The target is an HTH dtxR-type domain-containing protein from Thermococci.

Target sequence: MVSKREEEYLEVMYLLQKNKGVIRVKDIAKILKVKPPSVVDALKKLSKKGLVEYEKHDRITLTEEGRKIAEETYSKHILLTEFFTNVLGIPPEIAEEDACQFEHYVSEVTVKRIREFITYIQENCPYVLKQFLKKVQEEDKNQKTPAR

Starting binder sequence: MLTRREVFDRARELAGGNSPAAQFMYLNLIVILYASDDDDDDDDVEYTEEEVEALLERLKEEYDEFARSQ

Structure prediction before any mutation:
């Protein structure tokens, strides 16, 4: 069973491997804002679960199972951000922060249904979505303009 | 030269605003721009136009591959 914290580690490791070609304790620590000993402890636990290979070559890699979990977490991140911004009209910075929090708590069933709903609305009711987003933008301007 | 904020703004512009591509690029840029190679003072890092353009074009192509696989 994989915890929220473990999914955060796996997602970061996936992105590091993809973008930097190497997974280092210092980079994980910096991105997750934790101390290196905490990263080492997490890697040992993930290795025990068969999700990461850590102590064989002093190199950190994701196993096939670990990669699959990381990719699913990453895909949820993108989907939830799209839902918050392009369906609910949430400002991008807030939507990203919320997606980062929610991606670990949302079930696969819910994610699948959200994806289906987005597709359905875009294909069948685009004007309703467009009208809703326009309404929300106008409401946000009226409420935020005096404060800023 | 571009700051990190300007790189993110450029990515959003390239992706056409608040799009799935923009969010894909954002997630990857967090790692790319904030992971350290033992060198960076993260406070004032700047990037050349050429570095940013090459980076963002690569990310856009990666998104297109990602989207096709989903």
């Amino acid at each position: 069973m994989v915890s929220k914290r473990e999914e955060e580690y796996l997602e970061v490791m996936y992105l590091l491997q993809k973008n930097k070609g190497v997974i280092r304790v210092k980079d994980i620590a910096k991105i997750l804002k934790v101390k290196p000993p905490s990263v080492v402890d997490a890697l040992k636990k993930l290795s025990k679960k068969g999700l990461v290979e850590y102590e064989k070559h002093d190199r950190i890699t994701l196993t096939e199972e670990g990669r699959k979990i990381a990719e699913e977490t990453y895909s949820k991140h993108i989907l939830l951000t799209e839902f918050f911004t392009n369906v609910l009209g949430i400002p991008p910075e807030i939507a990203e922060e919320d997606a980062c929090q929610f991606e670990h708590y949302v079930s696969e069933v819910t994610v699948k249904r959200i994806r289906e709903f987005i597709t359905y609305i875009q294909e069948n009711c685009p004007y309703v979505l467009k009208q809703f987003l326009k309404k929300v933008q106008e409401e946000d301007k009226n409420q935020k303009t005096p404060a800023r | 030269m571009l700051t990190r904020r300007e790189v993110f703004d450029r990515a959003r512009e390239l992706a056409g605003g608040n799009s799935p591509a923009a969010q894909f690029m954002y997630l990857n840029l967090i790692v790319i721009l904030y992971a350290s190679d033992d060198d960076d003072d993260d406070d004032d890092v700047e990037y050349t136009e050429e570095e940013v353009e090459a980076l963002l074009e690569r990310l856009k192509e990666e998104y297109d591959e990602f989207a096709r696989s989903q």

No experimental measurements stand behind what follows: the structures and the binding effects alike are computational predictions.

The first mutant had serine in place of Asp37, and it ranked about the same as the starting design, which remained the current lead. Asp37 sat in a binder loop and only grazed the target's Lys26; Ser37 made an equally marginal contact with the target's Lys30. A residue that leans so lightly on the target probably has little to lose.

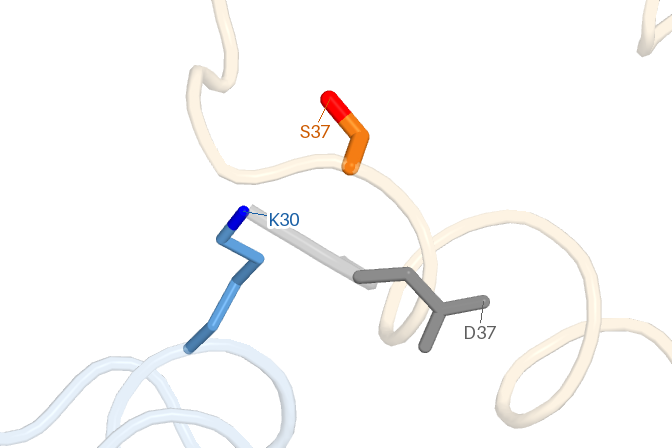
Serine in place of Asp37, with the old side chain in gray, the new one in orange and the target's Lys30 in blue; the old binder is laid onto the new pose. Here and below, any dashes link polar atoms that lie close in one sampled model; some don't hold up in repeat predictions, and the text doesn't count them.

The next mutant combined asparagine in place of Leu27, phenylalanine in place of Tyr34 and arginine in place of Ala35. It ranked worse, so the lead stood. In the lead, Leu27, on the binder's second helix, lay against the target's Tyr74, His77 and Ile78; the backbone of Tyr34 hydrogen-bonded to Lys30, and Ala35 touched Lys20 and Asp27. The mutant's placement was too uncertain to read new contacts. Swapping a greasy leucine for polar asparagine may have cost something, but the three mutations were not separated.

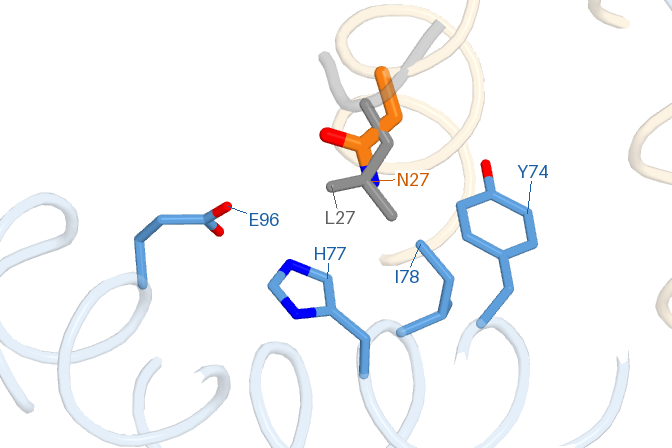
Asparagine in place of Leu27, near the target's Tyr74, His77, Ile78 and Glu96.

Serine in place of Gln23, a single mutation on the second helix, ranked far better and became the current lead. Gln23 had rested against the target's Thr81. Ser23 kept that contact and added hydrogen bonds to His77 and Glu96, while the binder's Ser19 now reached Thr85. There were costs: the backbone hydrogen bond from Asn18 to Asn86 disappeared, Phe24 lost its contact with Ile78, and the binder's Arg4 came near Lys30, a like charge. A small polar side chain seems to suit this largely polar patch.

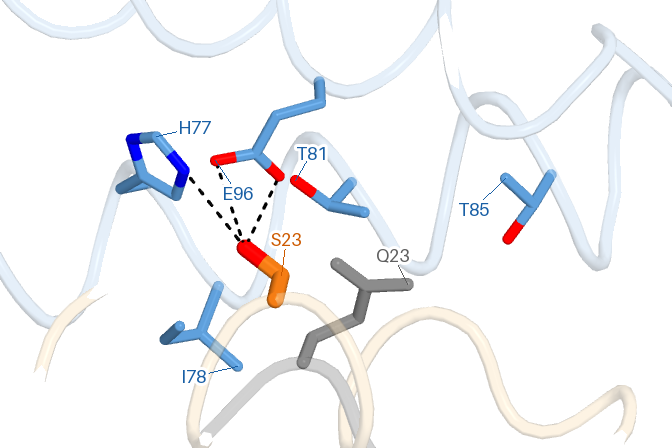
Serine in place of Gln23, with the target's His77, Ile78, Thr81, Thr85 and Glu96.

Next came serine in place of Ile30, lysine in place of Asp42 and methionine in place of Phe66, together. Predicted affinity decreased sharply, and the lead was kept. Ile30 had lain against the target's Ile31, and Asp42 had formed a salt bridge with Lys30; neither replacement held a steady contact. Phe66, on the third helix, had covered Tyr74, Ser75 and Ile78, whereas Met66 touched only Ile78. The backbone hydrogen bond from Ile32 to Lys20 also went. Exchanging an acid for a base near a target lysine is a plausible contributor, though the shares cannot be divided.

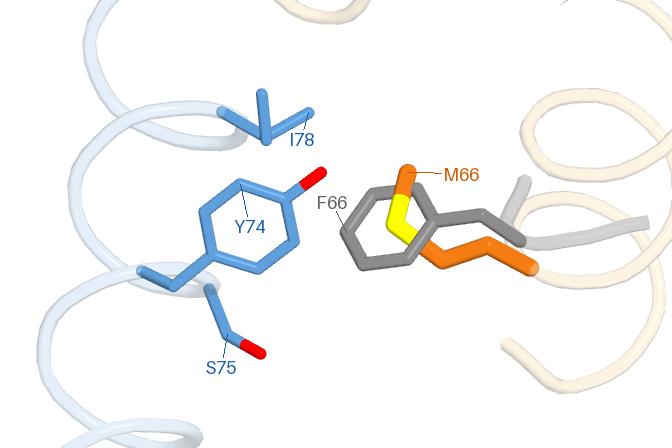
Methionine in place of Phe66, with the target's Tyr74, Ser75 and Ile78.

With serine in place of Asp39, the mutant was predicted to bind about as tightly as the current lead, which was retained. Asp39 had made only a fleeting loop contact with the target's Lys26, and Ser39 made no steady one. As at position 37, little contact probably meant little at stake.

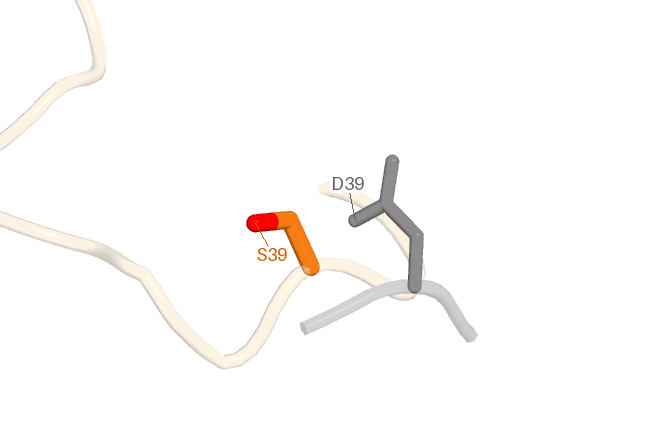
Serine in place of Asp39, with the old binder laid onto the new pose and no target residue close enough to be drawn.

Valine in place of Leu27 was then tested alone. This mutant was predicted to bind more weakly, and the lead did not change. Curiously, Val27 touched Leu15 and Ile78 as well as the Tyr74 and His77 that leucine had contacted, and the binder's Arg12 gained a contact with Pro92. But Ser19 lost Thr85, and Ser23 lost its hydrogen bonds to His77 and Glu96. Those losses among neighbors may explain the drop better than anything at position 27 itself.

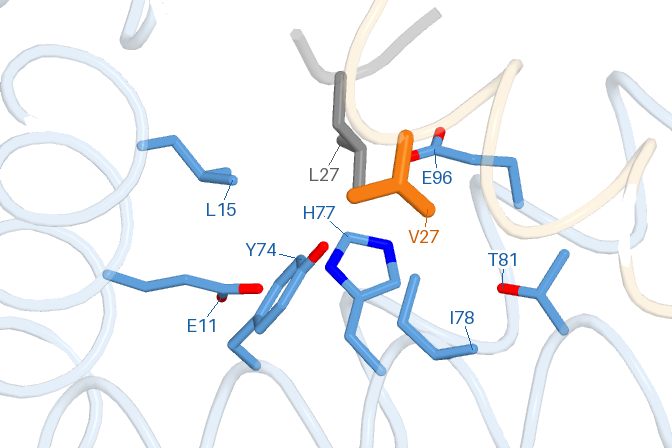
Valine in place of Leu27, with the target's Glu11, Leu15, Tyr74, His77, Ile78, Thr81 and Glu96.

Another mutant carried isoleucine in place of Asn28, glutamate in place of Asp42 and leucine in place of Phe66. It ranked far worse and was set aside. Asn28, on the second helix, had hydrogen-bonded to the target's Lys18, Asn19 and Tyr74; Asp42 had its salt bridge with Lys30, and Phe66 its contacts with Tyr74, Ser75 and Ile78. The model gave no trustworthy position for the mutant. Isoleucine's side chain cannot hydrogen-bond, which may have hurt, but the other two mutations could have contributed.

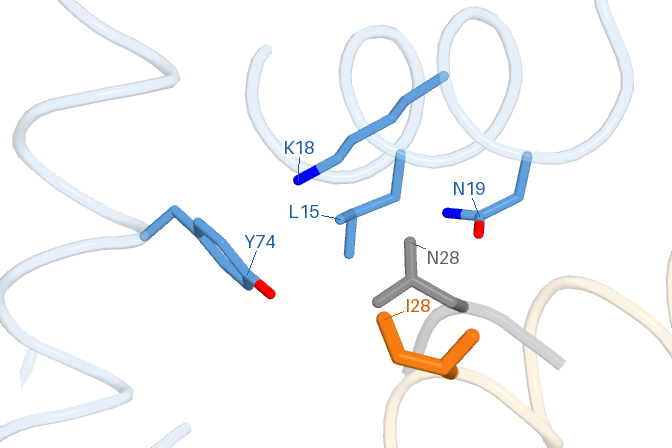
Isoleucine in place of Asn28, with the target's Leu15, Lys18, Asn19 and Tyr74.

The following mutant joined valine in place of Pro20, alanine in place of Leu27 and aspartate in place of Ser36. Binding was predicted to weaken greatly, leaving the lead as it was. Pro20 had rested on Glu82, Leu27 on Tyr74 and His77, and the backbone of Ser36 had hydrogen-bonded to Arg24 and Asp27. Once more the predicted pose was unreliable. Alanine offers much less greasy surface than leucine, one possible cause among three mutations.

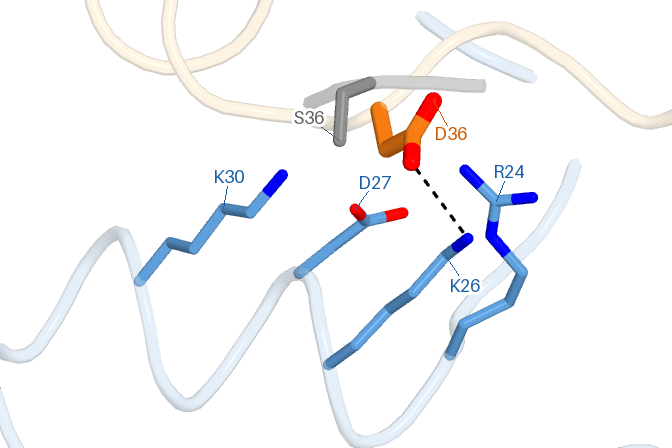
Aspartate in place of Ser36, with the target's Arg24, Lys26, Asp27 and Lys30.

Alanine in place of Pro20, arginine in place of Ile30 and tyrosine in place of Phe66 were combined next. This mutant ranked better and became the current lead. Ala20 still touched Glu82. Arg30 gave up the contact with Ile31 for glancing ones with Val12, Leu15 and Ile31. Tyr66 kept Ile78 and gained a hydrogen bond to Ser75, though it no longer lay on Tyr74. Ser23, Phe24 and Leu27 all now reached Ile78, while Ser23's bond to His77, Ile32's backbone bond to Lys20 and Asp42's salt bridge were lost. Tyrosine's added polar group, on a ring like phenylalanine's, may have helped; the bundle does not prove it.

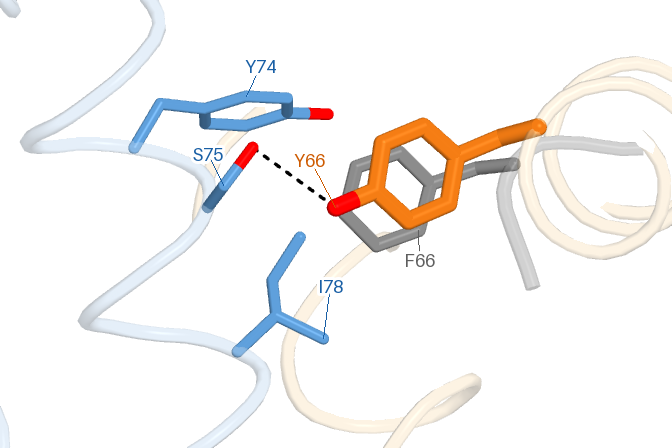
Tyrosine in place of Phe66, with the target's Tyr74, Ser75 and Ile78.

Tyrosine in place of Leu27 came next, by itself. Predicted affinity decreased by a large margin, and the lead held. Tyr27 touched Glu11, Leu15, Tyr74 and His77, with a hydrogen bond to His77. Ser23 regained its own bond to His77, and Ile32 its backbone bond to Lys20. Yet Leu27's contact with Ile78 was gone, Ser23 and Phe24 left Ile78 too, and Ser19 lost a hydrogen bond to Asn86. The bulkier side chain may have disturbed its neighbors.

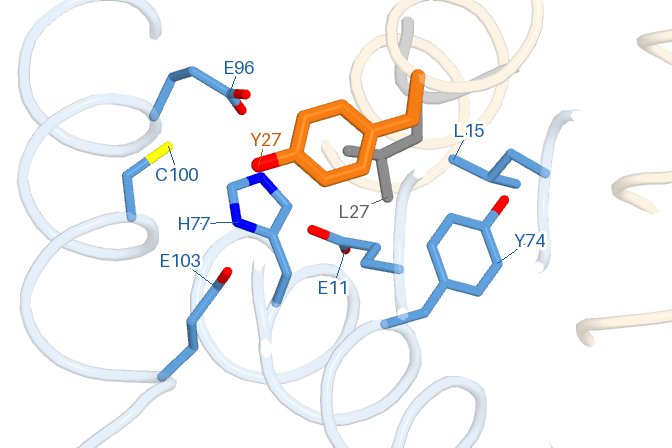
Tyrosine in place of Leu27, with the target's Glu11, Leu15, Tyr74, His77, Glu96, Cys100 and Glu103.

A mutant with aspartate in place of Gly17, lysine in place of Ser23 and phenylalanine in place of Leu27 ranked worse, so it was not carried forward. Position 17 merely brushed Asn86 before and after. Lys23 formed a salt bridge with Glu96 and touched His77, but lost Ser23's contact with Ile78 and hydrogen bond to Thr81. Phe27 kept leucine's contacts and added Glu11 and Leu15. Elsewhere, Ile32 and Ser36 gained backbone hydrogen bonds to Lys20 and Lys26, while Ser19 lost Asn86 and Tyr26 lost Glu96. Added bulk at 23 and 27 may have upset the fit, but the contacts do not settle it.

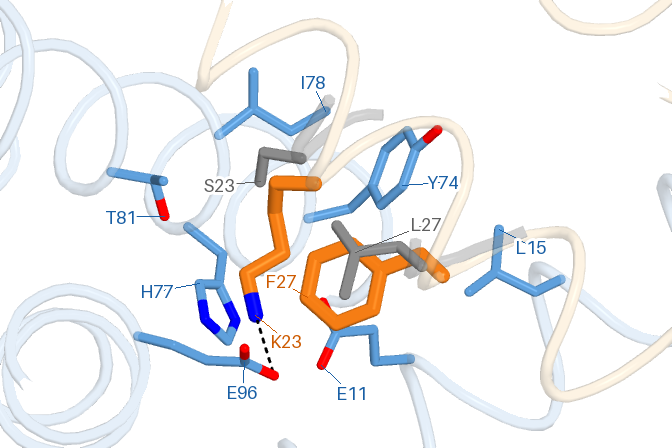
Phenylalanine in place of Leu27 and lysine in place of Ser23, with the target's Glu11, Leu15, Tyr74, His77, Ile78, Thr81 and Glu96.

Valine in place of Arg12, tyrosine in place of Phe24 and phenylalanine in place of Asp41 made up the next mutant. It was predicted to bind far more weakly, and the lead stayed put. Arg12, on the first helix, had grazed Pro92 and Glu93, and Asp41 had grazed Lys30; their replacements held nothing steadily. Tyr24 kept Tyr74 and Ile78 and even added a hydrogen bond to Lys18, while Ser23 lost Ile78. These modest changes do not account for so large a drop.

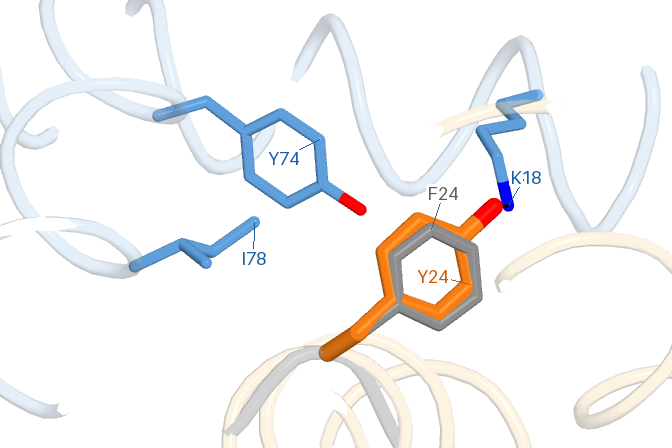
Tyrosine in place of Phe24, with the target's Lys18, Tyr74 and Ile78.

Glycine in place of Ser19, arginine in place of Tyr26 and glycine in place of Ser36 were then introduced together. The mutant was predicted to bind more tightly and became the current lead. Ser19 had bonded to Thr85 and Asn86; Gly19 kept only a backbone hydrogen bond to Asn86. Arg26 lay against Glu96, as Tyr26 had, and the backbone bond at position 36 moved from Arg24 to Asp27. Arg12 gained a salt bridge with Glu93, and Ile32 regained its backbone bond to Lys20. Placing a positive charge beside Glu96 is one likely benefit, unproven within the trio.

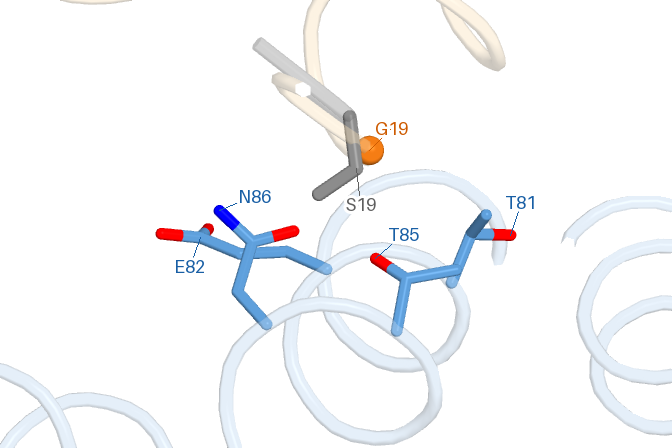
Glycine in place of Ser19, with the target's Thr81, Glu82, Thr85 and Asn86.

Valine in place of Asp37, phenylalanine in place of Tyr47 and aspartate in place of Glu62 left predicted affinity about level, and the lead was unchanged. Val37 gained a backbone hydrogen bond to Lys30, and Tyr34 a contact with the same lysine. Position 47 touched nothing steadily either way. Glu62 had formed a salt bridge with Lys18 that the shorter Asp62 did not keep. Gains and losses may have offset each other.

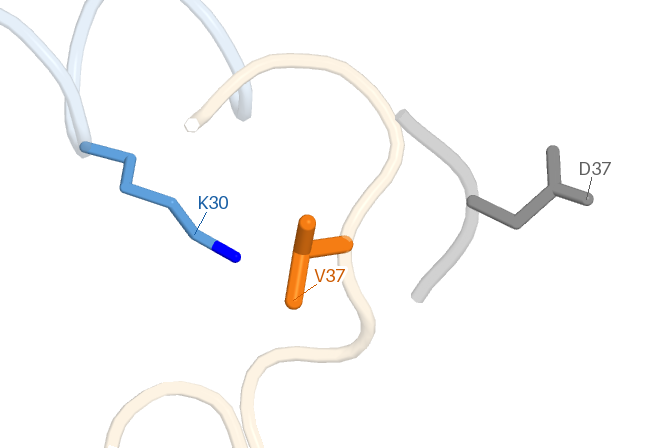
Valine in place of Asp37, with the target's Lys30 and the old binder laid onto the new pose.

Methionine in place of Leu27, valine in place of Tyr34 and arginine in place of Gln70 formed another trio. It ranked worse, and the lead remained. Met27 gained Glu11 and Leu15 but lost Ile78. Val34 kept its backbone bond to Lys30 and also touched Ile31, while Arg70 formed a new salt bridge with Glu82. Against that, Arg12 lost its salt bridge with Glu93, and Arg30 its contact with Ile31. The lost charge pairing may have mattered, but the mutations were not tested apart.

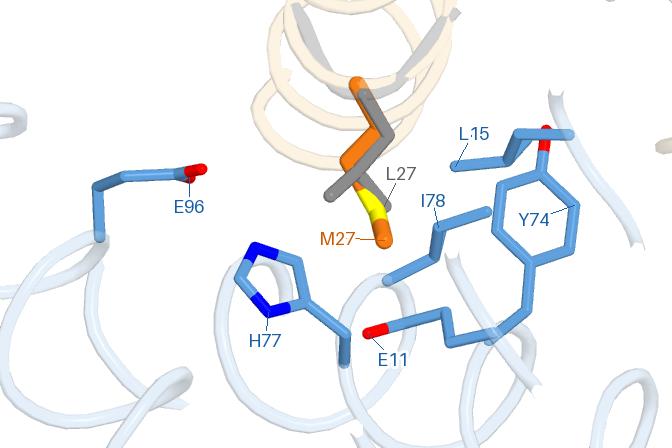
Methionine in place of Leu27, with the target's Glu11, Leu15, Tyr74, His77, Ile78 and Glu96.

Isoleucine in place of Ala20, tested alone, ranked far worse, and the lead was kept. Ile20 still touched Glu82 and added Ile78, but Gly19 lost its backbone bond to Asn86, Ser23 its contact with Ile78, and Tyr66 its hydrogen bond to Ser75. The larger side chain probably crowded a spot that suited alanine.

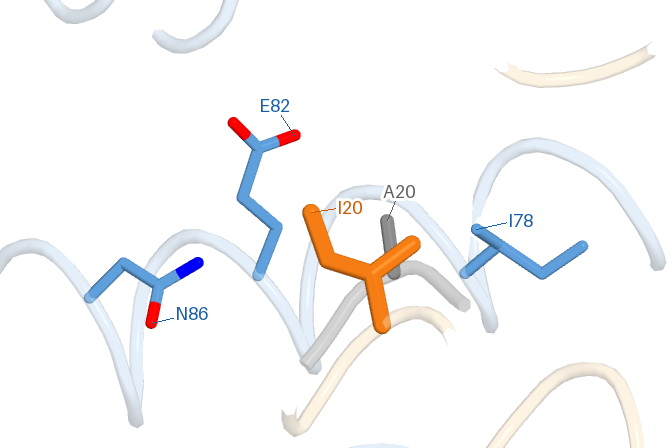
Isoleucine in place of Ala20, with the target's Ile78, Glu82 and Asn86.

The overall best was therefore the mutant that brought in Gly19, Arg26 and Gly36, on top of the earlier Ala20, Ser23, Arg30 and Tyr66. It ranked far better than the starting design, with a confidently predicted interface.

Final binder sequence: MLTRREVFDRARELAGGNGAAASFMRLNLRVILYAGDDDDDDDDVEYTEEEVEALLERLKEEYDEYARSQ

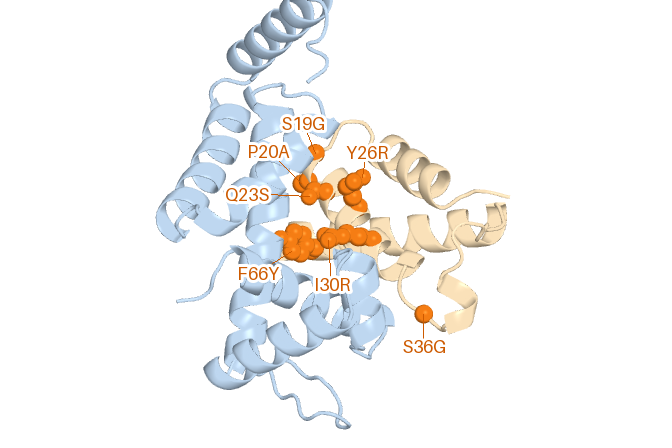
The whole final complex, with the target in pale blue, the binder in pale orange and the side chains that differ from the start as orange spheres.

What does this target want from a binder? The predictions favor a second helix that carries most of the interface. Position 27 should stay leucine, facing Tyr74, His77 and Ile78: valine and tyrosine each ranked worse alone, and every mutant with asparagine, alanine, phenylalanine or methionine there did too, though in company. More contacts at that position did not rescue it. Position 23 favors small, polar serine, the clearest single gain; lysine appeared only in a losing trio. Position 20 favors a small residue, and isoleucine should be avoided.

Support is softer elsewhere. Tyrosine at 66 and arginine at 26, beside Glu96, arrived in winning combinations, as did arginine at 30 and glycine at 19 and 36. Asn28, with its hydrogen bonds to Lys18, Asn19 and Tyr74, and Phe24, against Tyr74 and Ile78, are sensibly kept, since the only mutants altering them fell far behind, though never through those mutations alone. In the loop, positions 37 and 39 tolerated serine and look free to vary. Near the target's lysines, it seems prudent to avoid adding positive charge.